# A nanobody interface on an actinomycete helix-turn-helix domain

A helical glutamate stood out in the target site, where leucine, phenylalanine, glutamine and tyrosine side chains of the starting nanobody converged on it. The target was a helix-turn-helix domain-containing protein from Actinomycetes, and the binder was a 126-residue VHH. All structures and outcomes were obtained by computation, and none was measured experimentally.

Target sequence: MSPRELERRAKHKLAVLRHVEEVSGNVSATCRYYSISRQCYYTWRRRFDEEGLDGLKDRSSVPHISQRRPIRRSSRTSCG

Starting nanobody: QVQLVESGGGLVQAGGSLRLSCAVSGRRLSRLLFGWFRQAPGKEREFVAGIKWSDGSTYVADSAKGRFTISRDNAKNSVYLQMDSLKPEDTALYYCAAGRTLFGRIQTGDDYFEYWGQGTQVTVSS

Predicted structure:
């Protein structure tokens, strides 16, 4: 994924955070409007608090694979 | 990780006063917004007052304006709610809550707050 695309996606997440802070004051309503889980919202909020915009850039979701486990689908959905 | 423990609740006569305390443990308190919420039986939990740890700025709900004061003590890592001129309608379970502040506004929605205490009961008799 290009650096520009990573930043664009991160700015979208920031817009969701700003919507709560500046517009709705309501996490649940904002999450419904943007079709995200509340868990994702809180994850994004924590990451932004800790790392700023860089914390909102999509992260690798490479599955943890042990030697004796079958390969699992990696899409236990992360929040990006 | 933030842990919050309320104390100071009890039974008080109408017109009386109570001071609630919220002992705070955890790191990066300067990044936190603290709030007091209350919930009476059969009612939704409602915001009472909030304070930003970093600069001490506050916001008090209209139902509590002029009667309740929120404050903090950096040395004791505590948040306080001074409640004066208490009324029977102030009877509720009072909760201390905390959440990250991102952009400096004091938020009043209970779903904004990430960490919650167990609550302390305030009962105001007529």
């Amino acid at each position: 994924m290009s650096p520009r695309e990573l930043e664009r996606r991160a700015k979208h997440k920031l817009a969701v955070l700003r919507h709560v802070e500046e517009v709705s004051g309501n996490v649940s309503a904002t999450c419904r409007y943007y079709s995200i889980s509340r868990q994702c919202y809180y994850t994004w909020r924590r990451r932004f608090d800790e790392e700023g915009l860089d914390g909102l850039k999509d992260r690798s979701s490479v599955p943890h694979i042990s030697q004796r486990r079958p390969i699992r689908r990696s899409s236990r959905t992360s929040c990006g | 990780q933030v842990q919050l423990v309320e104390s100071g609740g009890g039974l008080v006569q109408a017109g009386g006063s109570l001071r609630l305390s919220c002992a705070v443990s955890g790191r990066r308190l300067s990044r936190l917004l603290f709030g007091w919420f209350r919930q009476a039986p059969g009612k939704e939990r409602e915001f009472v007052a909030g304070i930003k740890w970093s600069d001490g700025s506050t916001y008090v709900a209209d139902s509590a304006k002029g009667r309740f004061t929120i404050s903090r003590d950096n040395a004791k890592n505590s948040v306080y709610l001074q409640m004066d001129s208490l009324k029977p309608e102030d009877t509720a379970l009072y909760y201390c809550a905390a959440g990250r502040t991102l952009f400096g506004r004091i938020q009043t929605g209970d779903d904004y707050f990430e960490y919650w205490g167990q609550g302390t009961q305030v009962t105001v008799s007529s």

Residues were numbered sequentially along each chain, without an antibody numbering scheme. The glutamate was target E21, which shared the site with hydrophobic residues (L17, V20, V27, F48) and charged ones (R38, R45, R46, D49). The binder engaged this surface mainly through CDR3, where every substitution lay. Each design was made from, and compared with, the incumbent, meaning the best design up to that point.

## The acidic side chains of CDR3

D111M replaced a binder aspartate that formed a salt bridge with target R38, lay against V27, and hydrogen-bonded to the S28 side chain and the V27 and S28 backbone. Its own backbone bonded to target Y42. The design ranked worse and could not be placed reliably on the target. Methionine lacks a carboxylate and probably could not sustain this polar network.

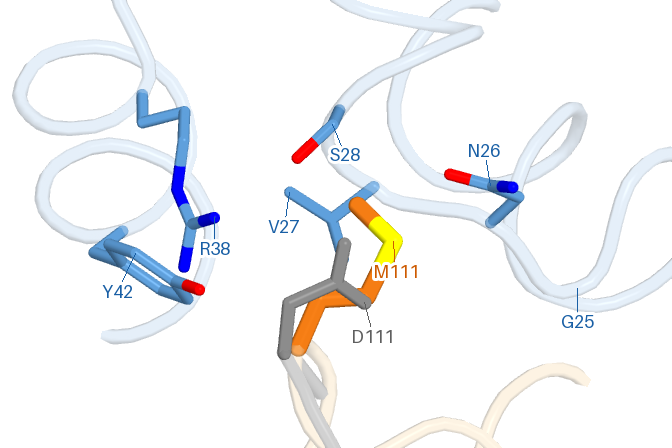
D111M overlaid on the incumbent's pose near target V27, S28 and R38, with the old side chain gray, the new one orange and target residues blue. Each close-up shows one of several predicted models, with close polar atoms joined by dashes; the text follows the consensus of the predictions, so the two can differ.

Binder E114, which rested against target R45 and paired with its charge, was changed by E114W. The modelled interface deteriorated, leaving no dependable binding mode. Tryptophan can stack on arginine, but that apparently did not offset the lost charge or added bulk.

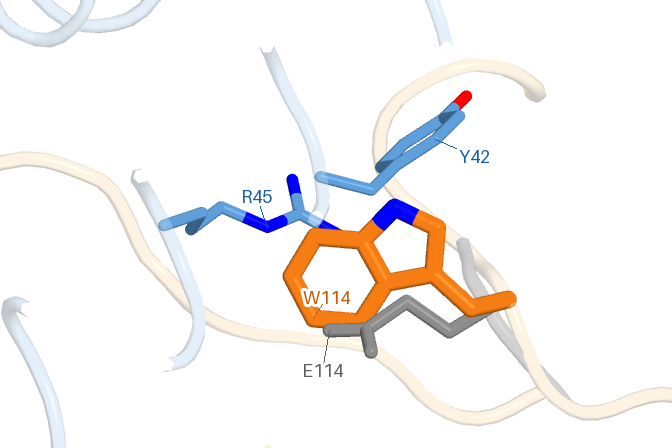
E114W overlaid on the incumbent's pose, with target Y42 and R45.

R105K and D111F were introduced together. Binder R105 had only grazed target E21 and E22, whereas D111 held the network around S28 and R38. This design ranked lower, and its pose was uncertain. Loss of the aspartate was a plausible cause, although the substitutions were not separated.

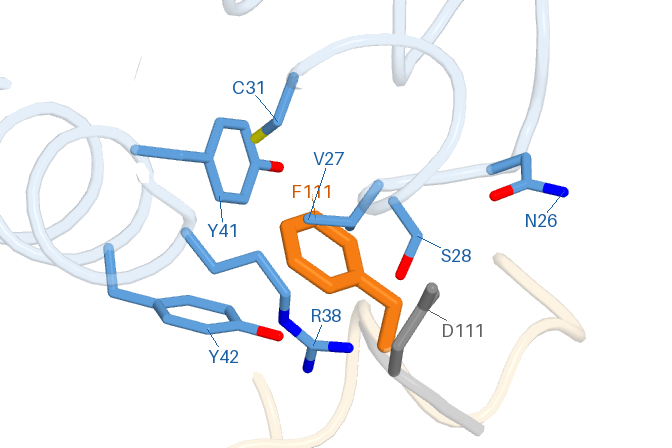
D111F overlaid on the incumbent's pose, with target V27, S28, R38 and Y42.

## CDR3 between target V27 and D49

R100K was combined with Y112L. Binder R100 had lain against target R46 and D49, forming a salt bridge with the aspartate while sitting near the like charge of R46. Binder Y112 had contacted target V20, E21 and R45, with a hydrogen bond to E21 and another from its backbone to R45. The pair ranked worse and yielded no trustworthy complex. Lysine preserved the charge, whereas leucine removed both ring and hydroxyl, making Y112L the likelier cause.

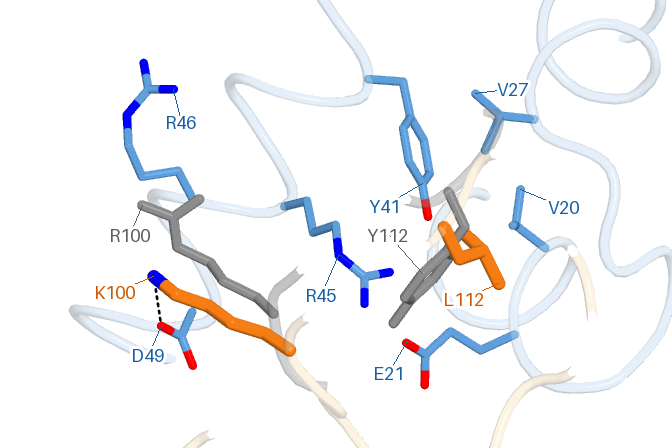
Y112L and R100K, with target V20, E21, R45, R46 and D49.

D111S put a small hydroxyl in place of the binder carboxylate that joined target S28 and R38. The modelled interface deteriorated, and the nanobody's position became doubtful. Serine can form hydrogen bonds, but it is shorter and neutral, and polarity alone appeared insufficient.

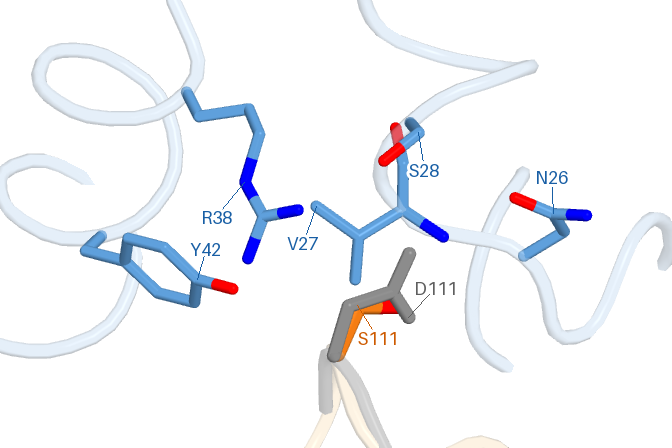
D111S overlaid on the incumbent's pose, with target V27, S28 and R38.

R100E reversed the charge of the binder residue lying against target R46 and D49. The result ranked lower, with no well-supported pose. A glutamate might have complemented R46, but it would also have faced D49, turning a salt bridge into likely repulsion.

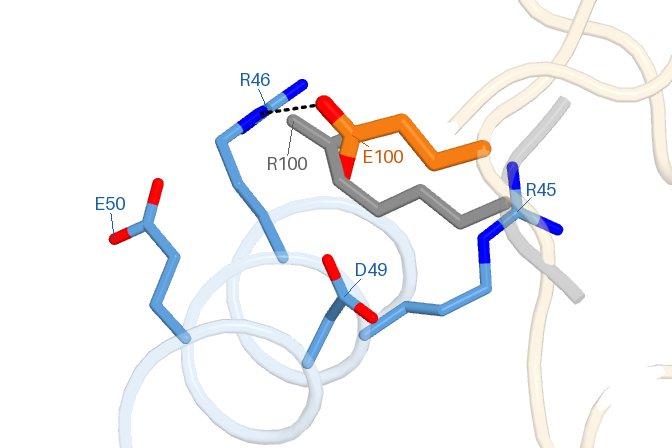
R100E, with target R45, R46, D49 and E50.

In D111T, threonine replaced the aspartate bonded to target V27, S28 and R38. The design ranked worse and lacked a reliable placement. An extra methyl group beside V27 seemingly made no more of a substitute for the carboxylate than serine had.

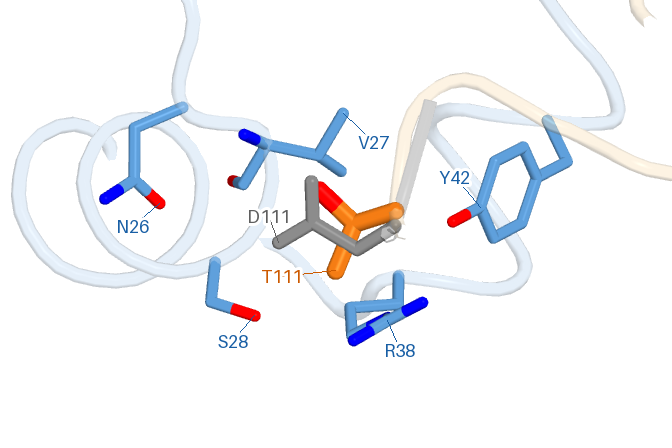
D111T overlaid on the incumbent's pose, with target V27, S28 and R38.

Y112L was then examined alone, removing the binder tyrosine that contacted target V20, E21 and R45. It ranked below the incumbent, and no credible complex emerged. This substitution was therefore sufficient to harm the model without R100K, probably because leucine offered neither a broad ring nor a donor for E21.

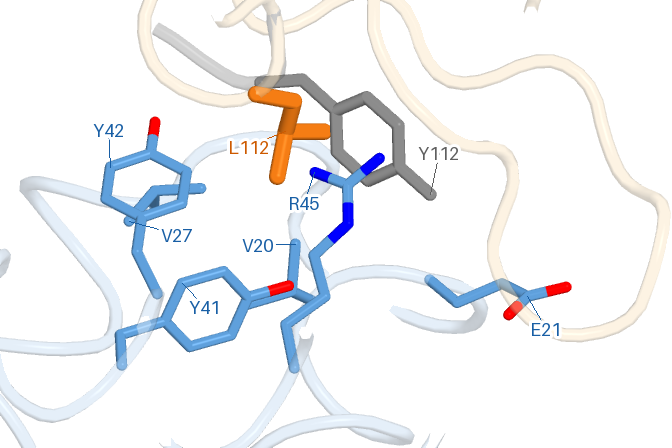
Y112L, with target V20, E21, V27 and R45.

Q107E altered a binder glutamine that hydrogen-bonded to both the side chain and the backbone of target E21. The modelled interface deteriorated, and the binding mode was unresolved. Although similar in shape, glutamate lacks the amide donor and would have brought a negative charge up to E21.

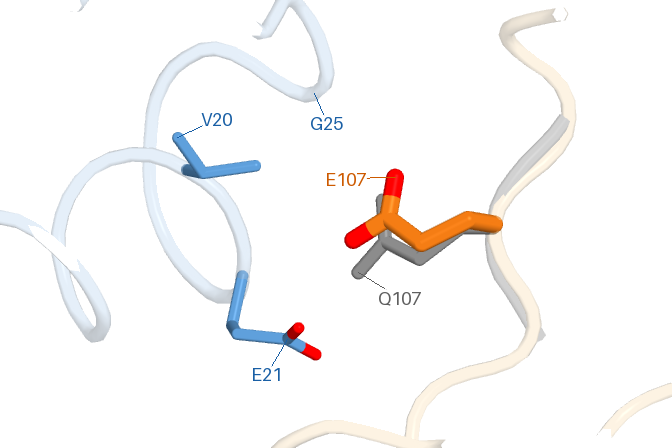
Q107E overlaid on the incumbent's pose, with target V20, E21 and G25.

Y112H exchanged the tyrosine lying against target V20, E21 and R45 for a smaller aromatic residue. This design also ranked lower and gave no dependable pose. Histidine can donate a hydrogen bond, but it may have been too short to reach E21 while covering V20.

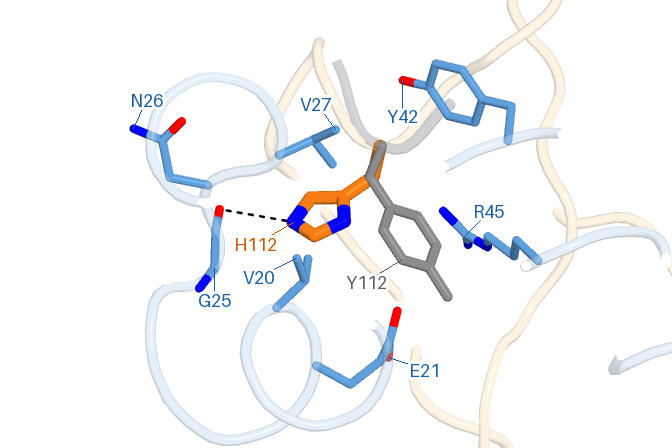
Y112H, with target V20, E21, V27 and R45.

F103P accompanied D111M in another design. Binder F103 had lain against target R18, E21 and F48, and D111 had bonded to S28 and R38. The combination ranked worse, with an uncertain placement. Proline removed an aromatic surface and would have constrained the loop, but D111M was already detrimental alone, so the effect of F103P remained unknown.

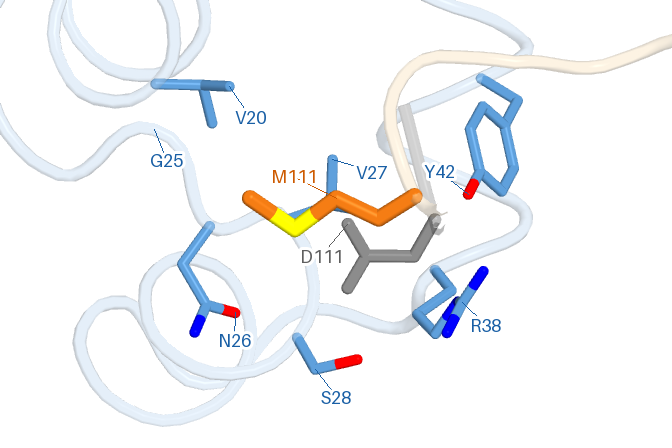
D111M overlaid on the incumbent's pose, with target V27, S28, R38 and Y42.

## The E21/E22 edge and the R46/D49 surface

R105Y replaced the binder arginine that made only marginal contact with target E21 and E22. The modelled interface improved, and this design became the incumbent. Y105 settled against both glutamates, although binder Q107 lost its hydrogen bond to the E21 side chain. The ring probably covered their aliphatic portions better than the flexible arginine had, despite the arginine's complementary charge.

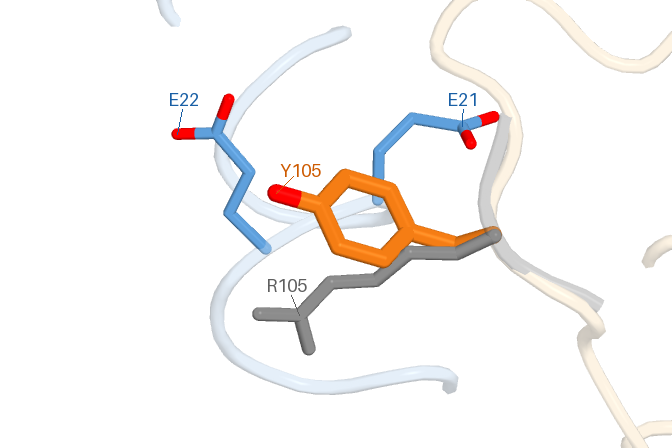
R105Y, with target E21 and E22.

On the R105Y background, R100F removed the arginine that touched target R46 and formed a salt bridge with D49. The design ranked lower. F100 contacted only D49, and binder E114 lost both its contact and its salt bridge with target R45. Binder R28 in CDR1 gained a salt bridge and a backbone hydrogen bond with target D49, evidently without making up the difference. The rigid ring may have fitted poorly among these long side chains.

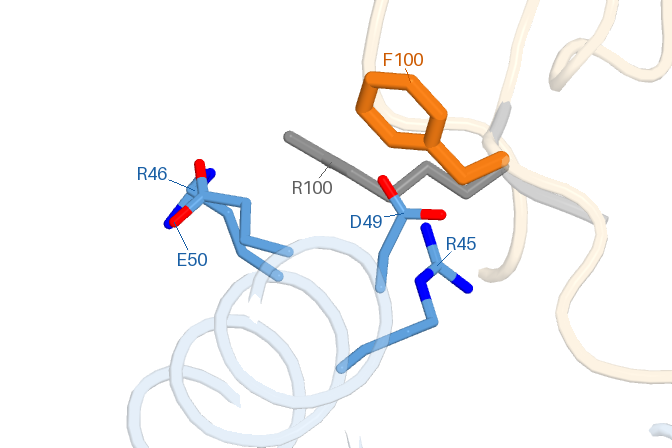
R100F, with target R45, R46, D49 and E50.

R100I placed a branched aliphatic residue at the same binder position, where arginine had met target R46 and D49. It ranked far higher and was carried forward with R105Y. I100 lay against target R45 as well as R46 and D49, and binder R28 gained a salt bridge with D49. Binder Y112 and E114 lost their packing against R45. Isoleucine probably fitted the nonpolar stems of the target side chains while CDR1 satisfied the aspartate. Given the phenylalanine result, shape seemed to matter as well as hydrophobicity.

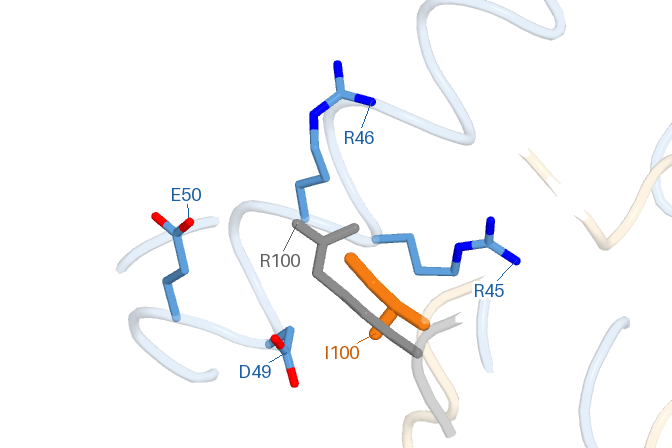
R100I, with target R45, R46, D49 and E50.

Y105L exchanged the binder ring covering target E21 and E22 for an aliphatic side chain. The ranking was essentially unchanged, and the incumbent kept its tyrosine. L105 touched only E22, binder R27 gained a salt bridge with target E50, and binder Y112 lost contact with target V27. Position 105 thus appeared to accept an uncharged, largely nonpolar side chain without requiring a ring.

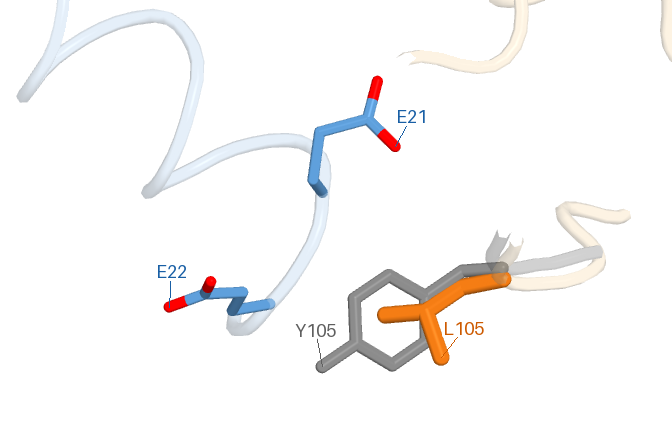
Y105L, with target E21 and E22.

## The flanks of the CDR3 loop

Y112R and Y115W were made together. In the incumbent, binder Y112 lay against target V20, E21 and V27, hydrogen-bonded to E21 and bonded through its backbone to R45, while binder Y115 only brushed target R46. The modelled interface deteriorated sharply. R112 formed a salt bridge with E21, touched V20 and G25, and bonded to the G25 backbone, but it no longer engaged V27 or R45. W115 rested on R46.

Elsewhere, binder L102 lost target F48 and D49, and binder Y105 lost E21. New contacts joined binder R28 to target E50, F103 to L14, and the I100 backbone to R45. The loop had probably shifted unfavorably. Neither substitution was isolated, although the outcome agreed with the other replacements of Y112.

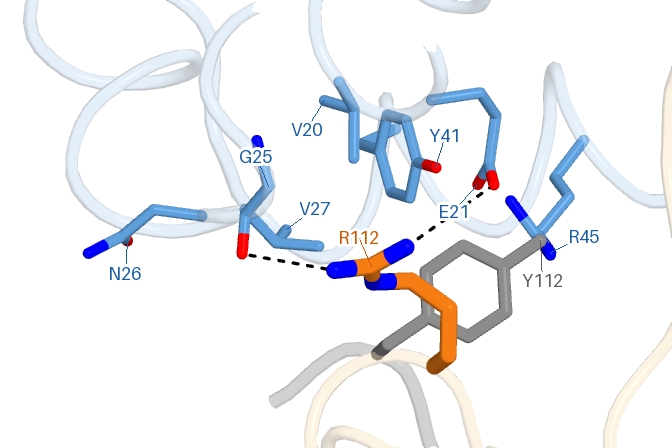
Y112R, with target V20, E21, G25, V27 and R45.

E114F removed a binder glutamate that, in this incumbent, contacted target Y42 and formed salt bridges with R45 and R46. The design ranked far worse and could not be positioned with confidence. As with tryptophan, an aromatic side chain seemed a poor replacement for an acid beside this basic surface.

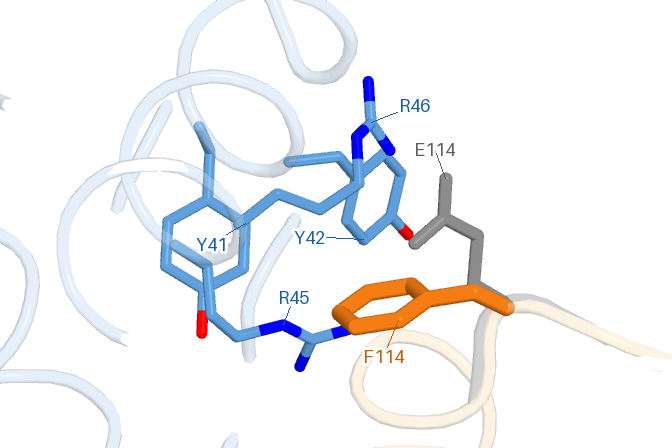
E114F overlaid on the incumbent's pose, with target Y42, R45 and R46.

G99A was paired with Q107R. Binder G99 had made slight contact with target R45, and Q107 had hydrogen-bonded to the backbone of target E21. The design ranked better and became the incumbent. A99 remained at the margin of R45, and R107 kept the backbone bond. Binder F103 lost contact with target F48, and D111 lost its bond to the V27 backbone. These contacts did not explain the gain. Alanine may have stiffened the loop, or arginine may have suited the nearby acidic residues, but neither could be credited alone.

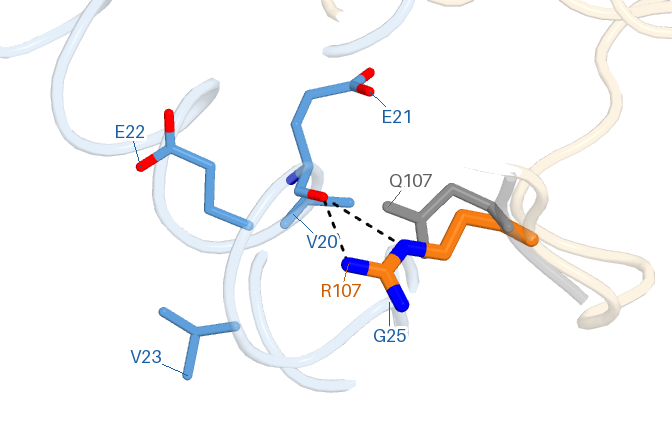
Q107R, with target V20, E21, E22 and G25.

## The resulting interface

The best design carried G99A, R100I, R105Y and Q107R. It ranked far better than the starting nanobody, and its interface was predicted with confidence.

Final nanobody: QVQLVESGGGLVQAGGSLRLSCAVSGRRLSRLLFGWFRQAPGKEREFVAGIKWSDGSTYVADSAKGRFTISRDNAKNSVYLQMDSLKPEDTALYYCAAAITLFGYIRTGDDYFEYWGQGTQVTVSS

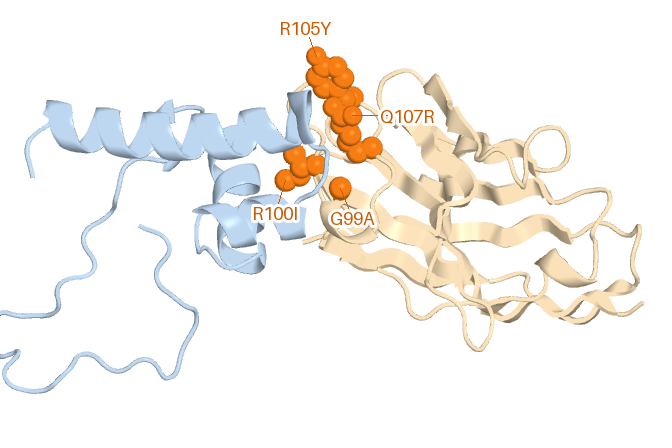
The whole final complex, with the target pale blue, the binder pale orange and side chains that differ from the start as orange spheres.

The predictions favored a compact aliphatic residue at binder position 100, against target R45, R46 and D49, with CDR1 residues R28 and R31 supplying the salt bridges to D49. Around target E21, they favored tyrosine at binder position 112, tyrosine or leucine at 105, and a hydrogen-bond donor at 107, where arginine was accompanied by A99. Binder L102 and F103 provided hydrophobic cover from target L17 and R18 to F48, although neither was varied alone.

Aspartate at binder position 111 and glutamate at 114 were preferred to every replacement tried. Charge pairing may not have been the whole reason, since the final model showed no salt bridge for either: D111 engaged target V27, S28 and Y42, and E114 rested on Y42. The predictions argued against neutral residues at 111, aromatic residues at 100 or 114, replacement of Y112, and acids at 100 or 107, which faced target D49 and E21, respectively.